User: The target is a TlpA family protein disulfide reductase from Gammaproteobacteria.

Target sequence: MKIFLILVCVLLNSVTHADRLLDPMPRTMSAHEYNLPDLAGKKHKLSDLKGKFVLINFWATSCTICRAELTTLQDMYDQLRHDSEFEIVAIHAGDDLQGVEELLALSPVSYAMLMDMDLELGHWGIPTLPTTYLITPDGMFSYRALGTRVWNAPNMIDFMHQIFDDYHANKAN

Starting minibinder: MEESEIEKIAAEFFRNPKDYSIEEAEKVKKKMKSLVDDDNEEDQQYLDFFLFLYRQYLKRREQ

Modelled complex:
Amino acid sequence: MKIFLILVCVLLNSVTHADRLLDPMPRTMSAHEYNLPDLAGKKHKLSDLKGKFVLINFWATSCTICRAELTTLQDMYDQLRHDSEFEIVAIHAGDDLQGVEELLALSPVSYAMLMDMDLELGHWGIPTLPTTYLITPDGMFSYRALGTRVWNAPNMIDFMHQIFDDYHANKAN
Amino acid sequence: MEESEIEKIAAEFFRNPKDYSIEEAEKVKKKMKSLVDDDNEEDQQYLDFFLFLYRQYLKRREQ
Repeated sequence: MKIFLILVCVLLNSVTHADRLLDPMPRTMSAHEYNLPDLAGKKHKLSDLKGKFVLINFWATSCTICRAELTTLQDMYDQLRHDSEFEIVAIHAGDDLQGVEELLALSPVSYAMLMDMDLELGHWGIPTLPTTYLITPDGMFSYRALGTRVWNAPNMIDFMHQIFDDYHANKAN
Repeated sequence: MEESEIEKIAAEFFRNPKDYSIEEAEKVKKKMKSLVDDDNEEDQQYLDFFLFLYRQYLKRREQ
């Protein structure tokens, strides 16, 4: 009896811990603005993406685990962008423009890549890299991920679809 | 849900690095290193990001 109860508790905790998706955020918080250059120097603002879900990924070339997930972000983007109003915006922390260009020459991405050359986004209060936010079409925070995710995992893709469907269902009401 | 002390310190330094004197930033660095559990991957990630910011902070003060 006692050994069986301990074993069941351990197994339940292991199963719950294996599902790393996104952490909910208070839906009453408006996302912060940015106005950042892409690799060609063209400025982009979050407010220009109103009407779309926006996944904002903060990373740096010096962050090995960040670099490893950029490809899984691309695979997710390919799966979601045709069925939904959805954008991914990767924001590089710091001034290593050449390192970003070299990395993307080897592993191209089709989502937006912006440079926070001067570290202007301190008001986002990011505690680590990578940090990822999902922003609603209304410009509100909805979810956050601290650390890496396997963005192209089937359960992540399904979860993103559920988020989109729930948002649109609530708007219809 | 619940932020660790290490997470809070890293986020606060990122918010306003210009507001720190060099002496204050060194105290934050020592505090961060004292709080990190060597076997905790999340603690190491918070420390690594702080050290990245600290190097950028020092570089800007040399300008």

Advisor: All structures and outcomes here are computed, not measured, with each effect drawn from comparing predicted interfaces.

User: What does A10→V do to the binder?

Advisor: It gives a large predicted gain and becomes the parent sequence. Position 10, in the binder's first helix, rests against target P127 before and after. Valine's extra methyl groups probably cover that nonpolar ring more fully. Binder F52 also picks up a contact with target L119.

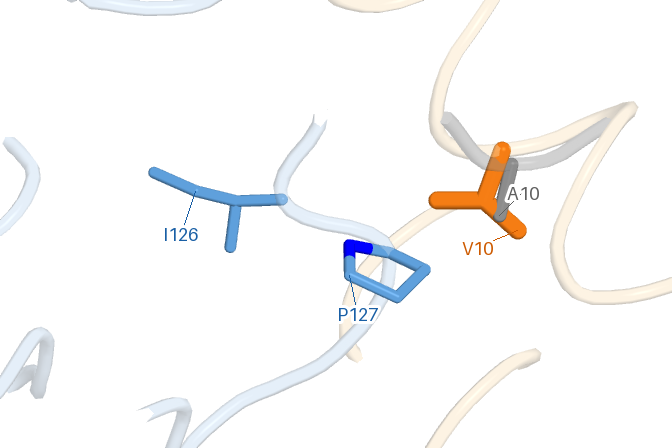
A10→V beside target I126 and P127, with the old side chain gray, the new one orange and target residues blue. Throughout, dashed lines are the polar contacts of just the one model drawn; only those that persist from model to model count as bonds in the text.

User: What about F14→M + R15→Y + F49→Y?

Advisor: This variant underperforms badly in silico and cannot be placed reliably on the target. In the parent sequence, binder F14 covers target L119, L121, G122 and I126, while R15 meets target G122 and the H123 backbone. Binder F49, in the third helix, lies along target I126 through L129. Disturbing both phenylalanines may undermine the hydrophobic center, but the edits cannot be separated.

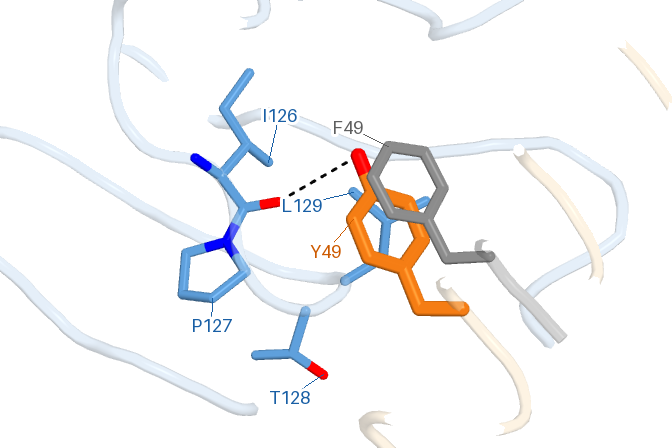
F49→Y with target I126, P127, T128 and L129.

User: And F14→L + Y46→R?

Advisor: A large loss is predicted. Binder L14 keeps only target G122 from the patch that phenylalanine covers. Binder Y46 leans on target P127 and T128, whereas arginine just grazes them. Both edits remove an aromatic ring from a largely nonpolar surface, which plausibly explains the drop.

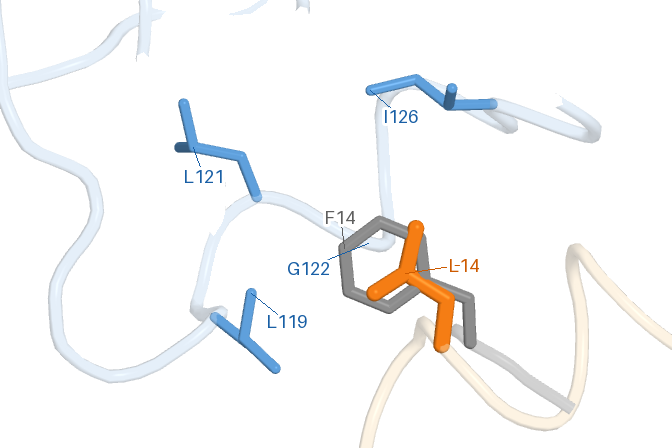
F14→L with target L119, L121, G122 and I126.

User: How does A11→L + F49→T + K59→H fare?

Advisor: It is expected to hurt. Binder L11 extends from target G125 to I126 and P127. Binder T49 hydrogen-bonds to the target L129 backbone but gives up phenylalanine's nonpolar contacts with I126 and L129. At binder position 59, a salt bridge to target D95 becomes a hydrogen bond. The additions apparently fail to repay what is lost.

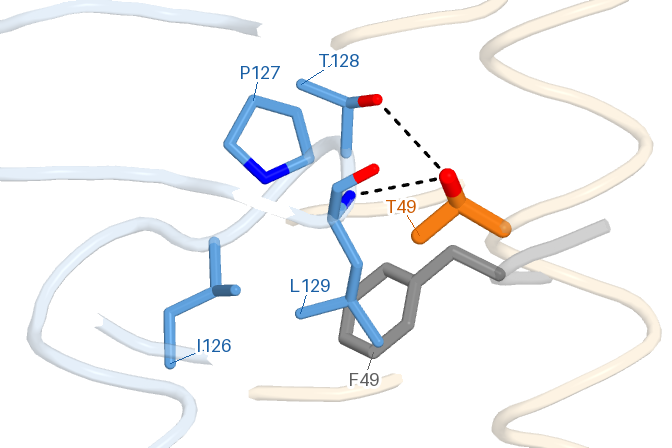
F49→T with target I126, P127, T128 and L129.

User: What if the only edit is K59→R?

Advisor: The prediction is essentially unchanged, so the parent sequence stays. Both side chains are positive, and both form a salt bridge with target D95.

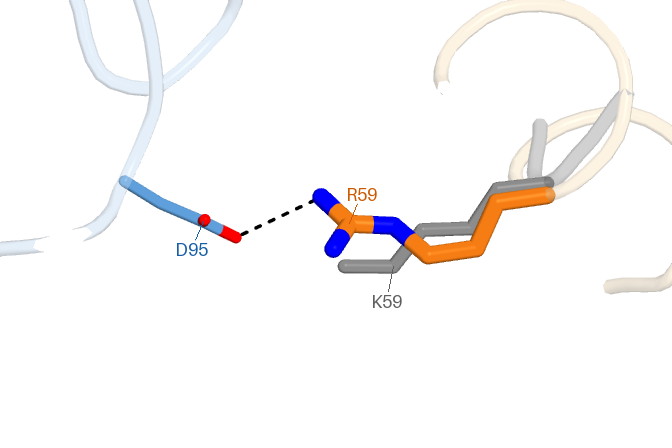
K59→R with target D95.

User: What happens with Q45→A?

Advisor: It performs about the same in silico, and Q45 is kept. The binder's glutamine touches target I65, while alanine only brushes target T128. The I65 contact seems dispensable.

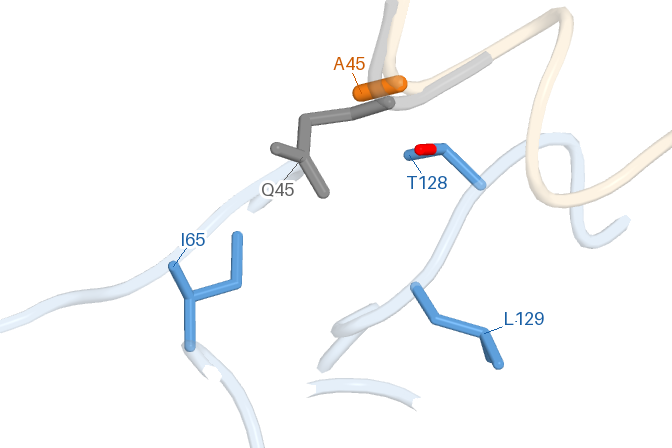
Q45→A with target I65, T128 and L129.

User: How about F52→Y + Q56→H?

Advisor: The pair outperforms the parent sequence in silico and replaces it. Binder Y52 retains the ring's contacts with target A93 and L119, and its hydroxyl adds a hydrogen bond to the A93 backbone. Binder H56 sits against target L119, as glutamine does. The new bond is an attractive explanation, though histidine may contribute too.

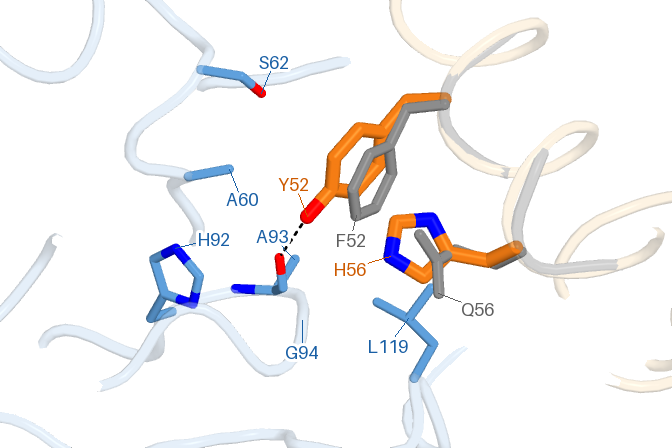
F52→Y + Q56→H with nearby target residues, including H92, A93, G94 and L119.

User: What does F14→M + F49→Y + L53→Q give?

Advisor: It brings a large predicted loss, with no dependable binding arrangement to inspect. The binder's L53 has only marginal contact with target L119. This variant shares F14→M + F49→Y with the earlier one that could not be placed, so suspicion falls on that pair.

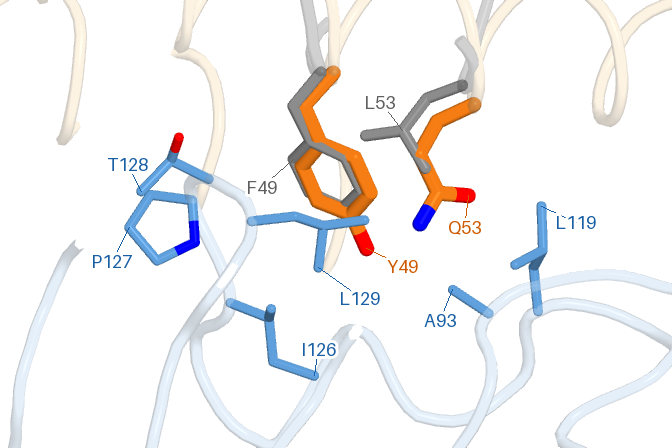
F49→Y + L53→Q with target A93, L119 and I126 through L129.

User: And R60→K?

Advisor: No real change is predicted, and R60 remains. Either side chain at this end of the binder's third helix only skims target D118.

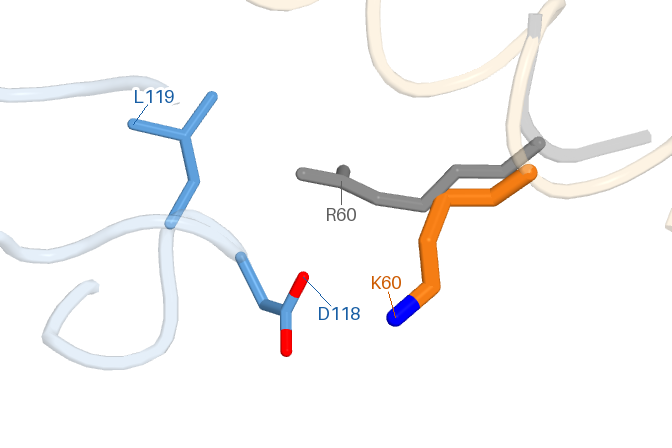
R60→K with target D118 and L119.

User: What is the effect of F14→M + Q45→L + H56→R?

Advisor: These edits are expected to hurt considerably. Binder M14 holds only target G122, and Y52 loses its close fit against target A93 and L119. Binder L45 trades target I65 for T128, while R56 adds a salt bridge to target D95 and a hydrogen bond to the target M117 backbone. The new polar links seem unable to replace the lost hydrophobic coverage.

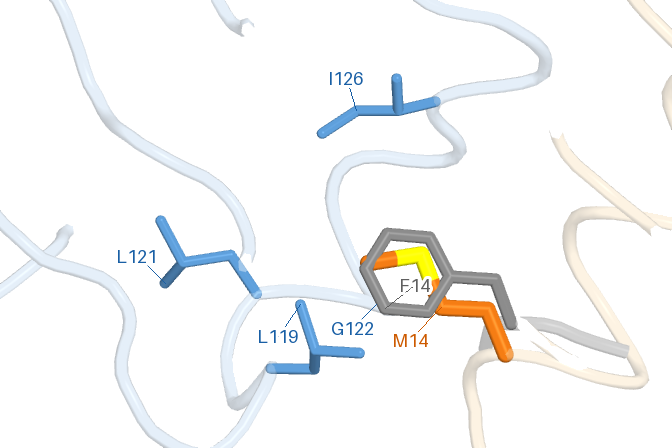
F14→M with target L119, L121, G122 and I126.

User: How does F14→V + Y52→I compare?

Advisor: It underperforms by a wide margin in silico. Binder V14 reaches only target G122 and G125. Binder I52 loses the hydrogen bond to target A93 and the contacts with A93 and L119, and E7 loses its salt bridge to target R144. These shorter, branched side chains probably cannot span the surfaces the rings cover.

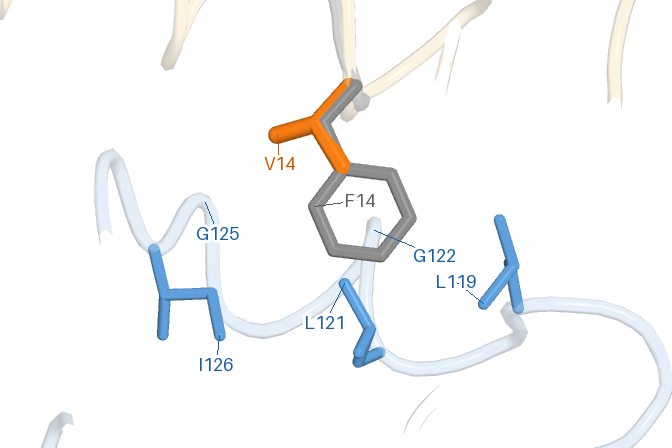
F14→V with target L119, L121, G122, G125 and I126.

User: What about E7→Y + A11→V + E41→P?

Advisor: This is a predicted gain, and all three edits enter the parent sequence. Binder Y7 stays against target P127 and exchanges the salt bridge with target R144 for a hydrogen bond. Binder V11 adds target P127 to alanine's contact with G125. Binder position 41 has no lasting target contact either way. Fuller enclosure of the target's proline may be the benefit, but no edit is tested alone.

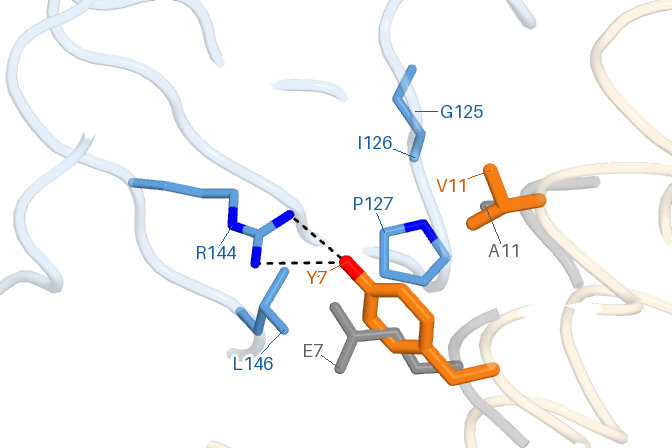
E7→Y + A11→V with target G125, I126, P127, R144 and L146.

User: And R15→K + R61→K + E62→L?

Advisor: The result is level in silico, so none is carried forward. Binder position 15 is only loosely near target G122 and H123 with either residue, and positions 61 and 62 do not engage the target consistently.

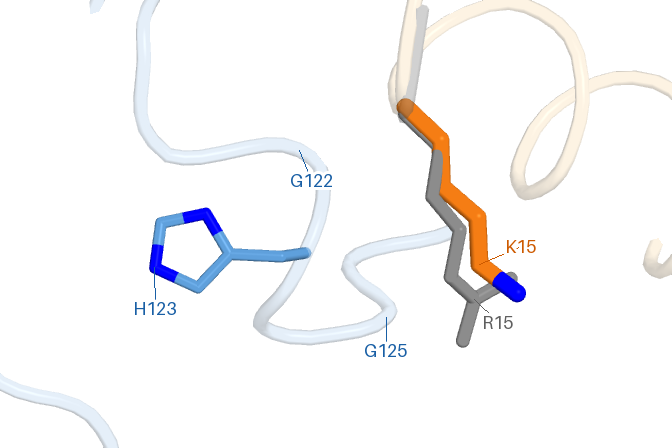
R15→K with target G122, H123 and G125.

User: What does Y7→F + K59→R do?

Advisor: The predictions show a loss. Binder F7 still meets target P127 but lacks the hydroxyl that bonds to target R144. Since K59→R alone was neutral earlier, that hydroxyl is a likely cause. Here, however, binder R59 also loses the salt bridge to target D95, so both edits may matter.

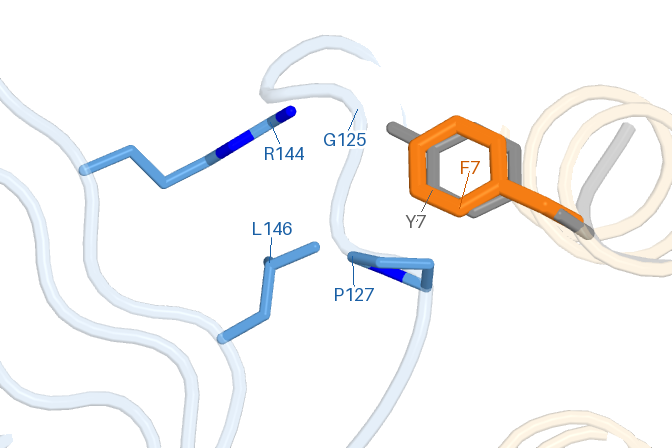
Y7→F with target G125, P127, R144 and L146.

User: How does R60→K fare in this parent sequence?

Advisor: It is again neutral in silico and is not kept. Binder K60 now forms a salt bridge with target D118, which arginine hardly reaches. The contacts do not explain why this brings no gain.

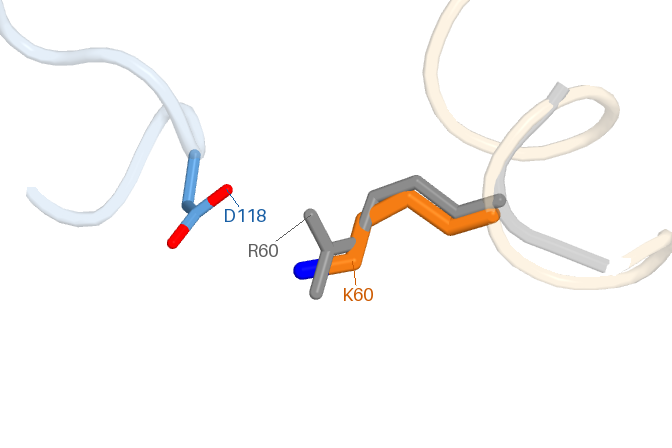
R60→K with target D118.

User: What about Y57→L?

Advisor: It is expected neither to help nor to hurt, and Y57 stays. Neither residue at this binder position makes sustained contact with the target.

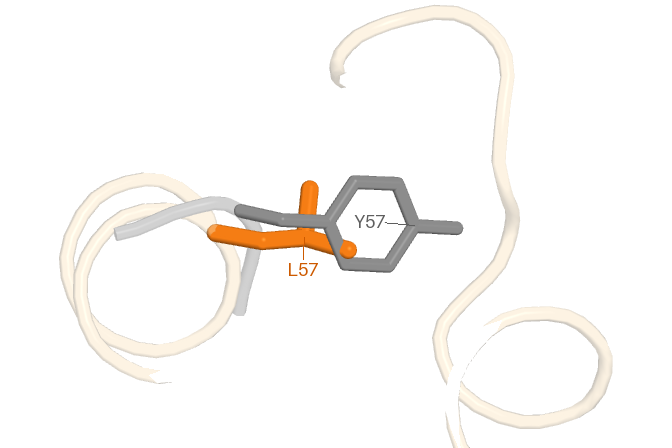
Y57→L, with no target residue close enough to be drawn.

User: And V11→A + F49→M + L53→Y?

Advisor: The predicted loss is large, and the binder's placement becomes too uncertain to read contacts. The edits shrink binder V11, which covers target G125 and P127, remove the F49 ring from target I126 through L129, and enlarge L53 near target L119. Any of these could contribute.

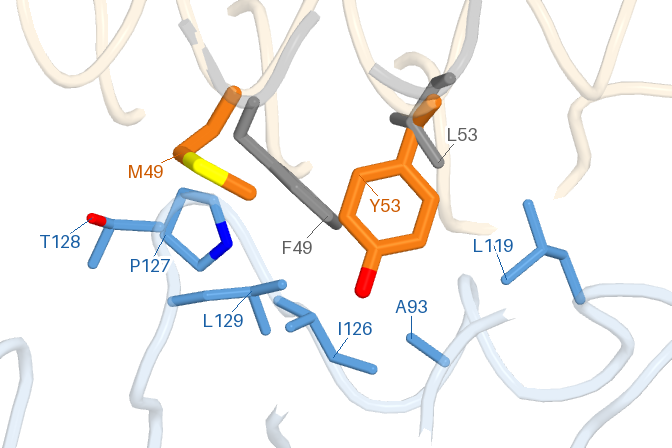
F49→M + L53→Y with target A93, L119 and I126 through L129.

User: Which design is best overall?

Advisor: It is the one carrying E7→Y + A10→V + A11→V + E41→P + F52→Y + Q56→H. It far outperforms the starting binder in silico, with a confidently predicted interface.

Final sequence: MEESEIYKIVVEFFRNPKDYSIEEAEKVKKKMKSLVDDDNPEDQQYLDFFLYLYRHYLKRREQ

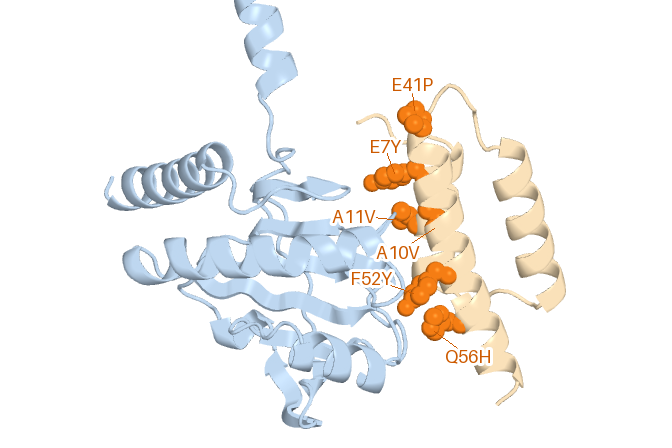
The whole final complex, with the target pale blue, the binder pale orange and the side chains that differ from the start as orange spheres.

User: What does this target want from a binder?

Advisor: The predictions favor nonpolar coverage of the target surface from L119 to L129. Binder F14 covers target L119, L121, G122 and I126, and binder F49 covers target I126 through L129. Every variant replacing either phenylalanine underperforms, though always with other edits present. Around target P127, the favored binder residues are valines at 10 and 11 and tyrosines at 7 and 46, with only V10 shown to help on its own.

At the edges, the predictions favor rings that also hydrogen-bond: binder Y7 to target R144, and binder Y52 to the target A93 backbone. The best design also sets H56 against target L119 and a positive K59 opposite target D95. Binder positions 15, 45, 57 and 60 to 62 tolerate the conservative or smaller replacements tried in the neutral variants, as well as leucine at 62. The main thing to avoid is giving up the central aromatic rings, since added salt bridges and hydrogen bonds do not make up for them in these predictions.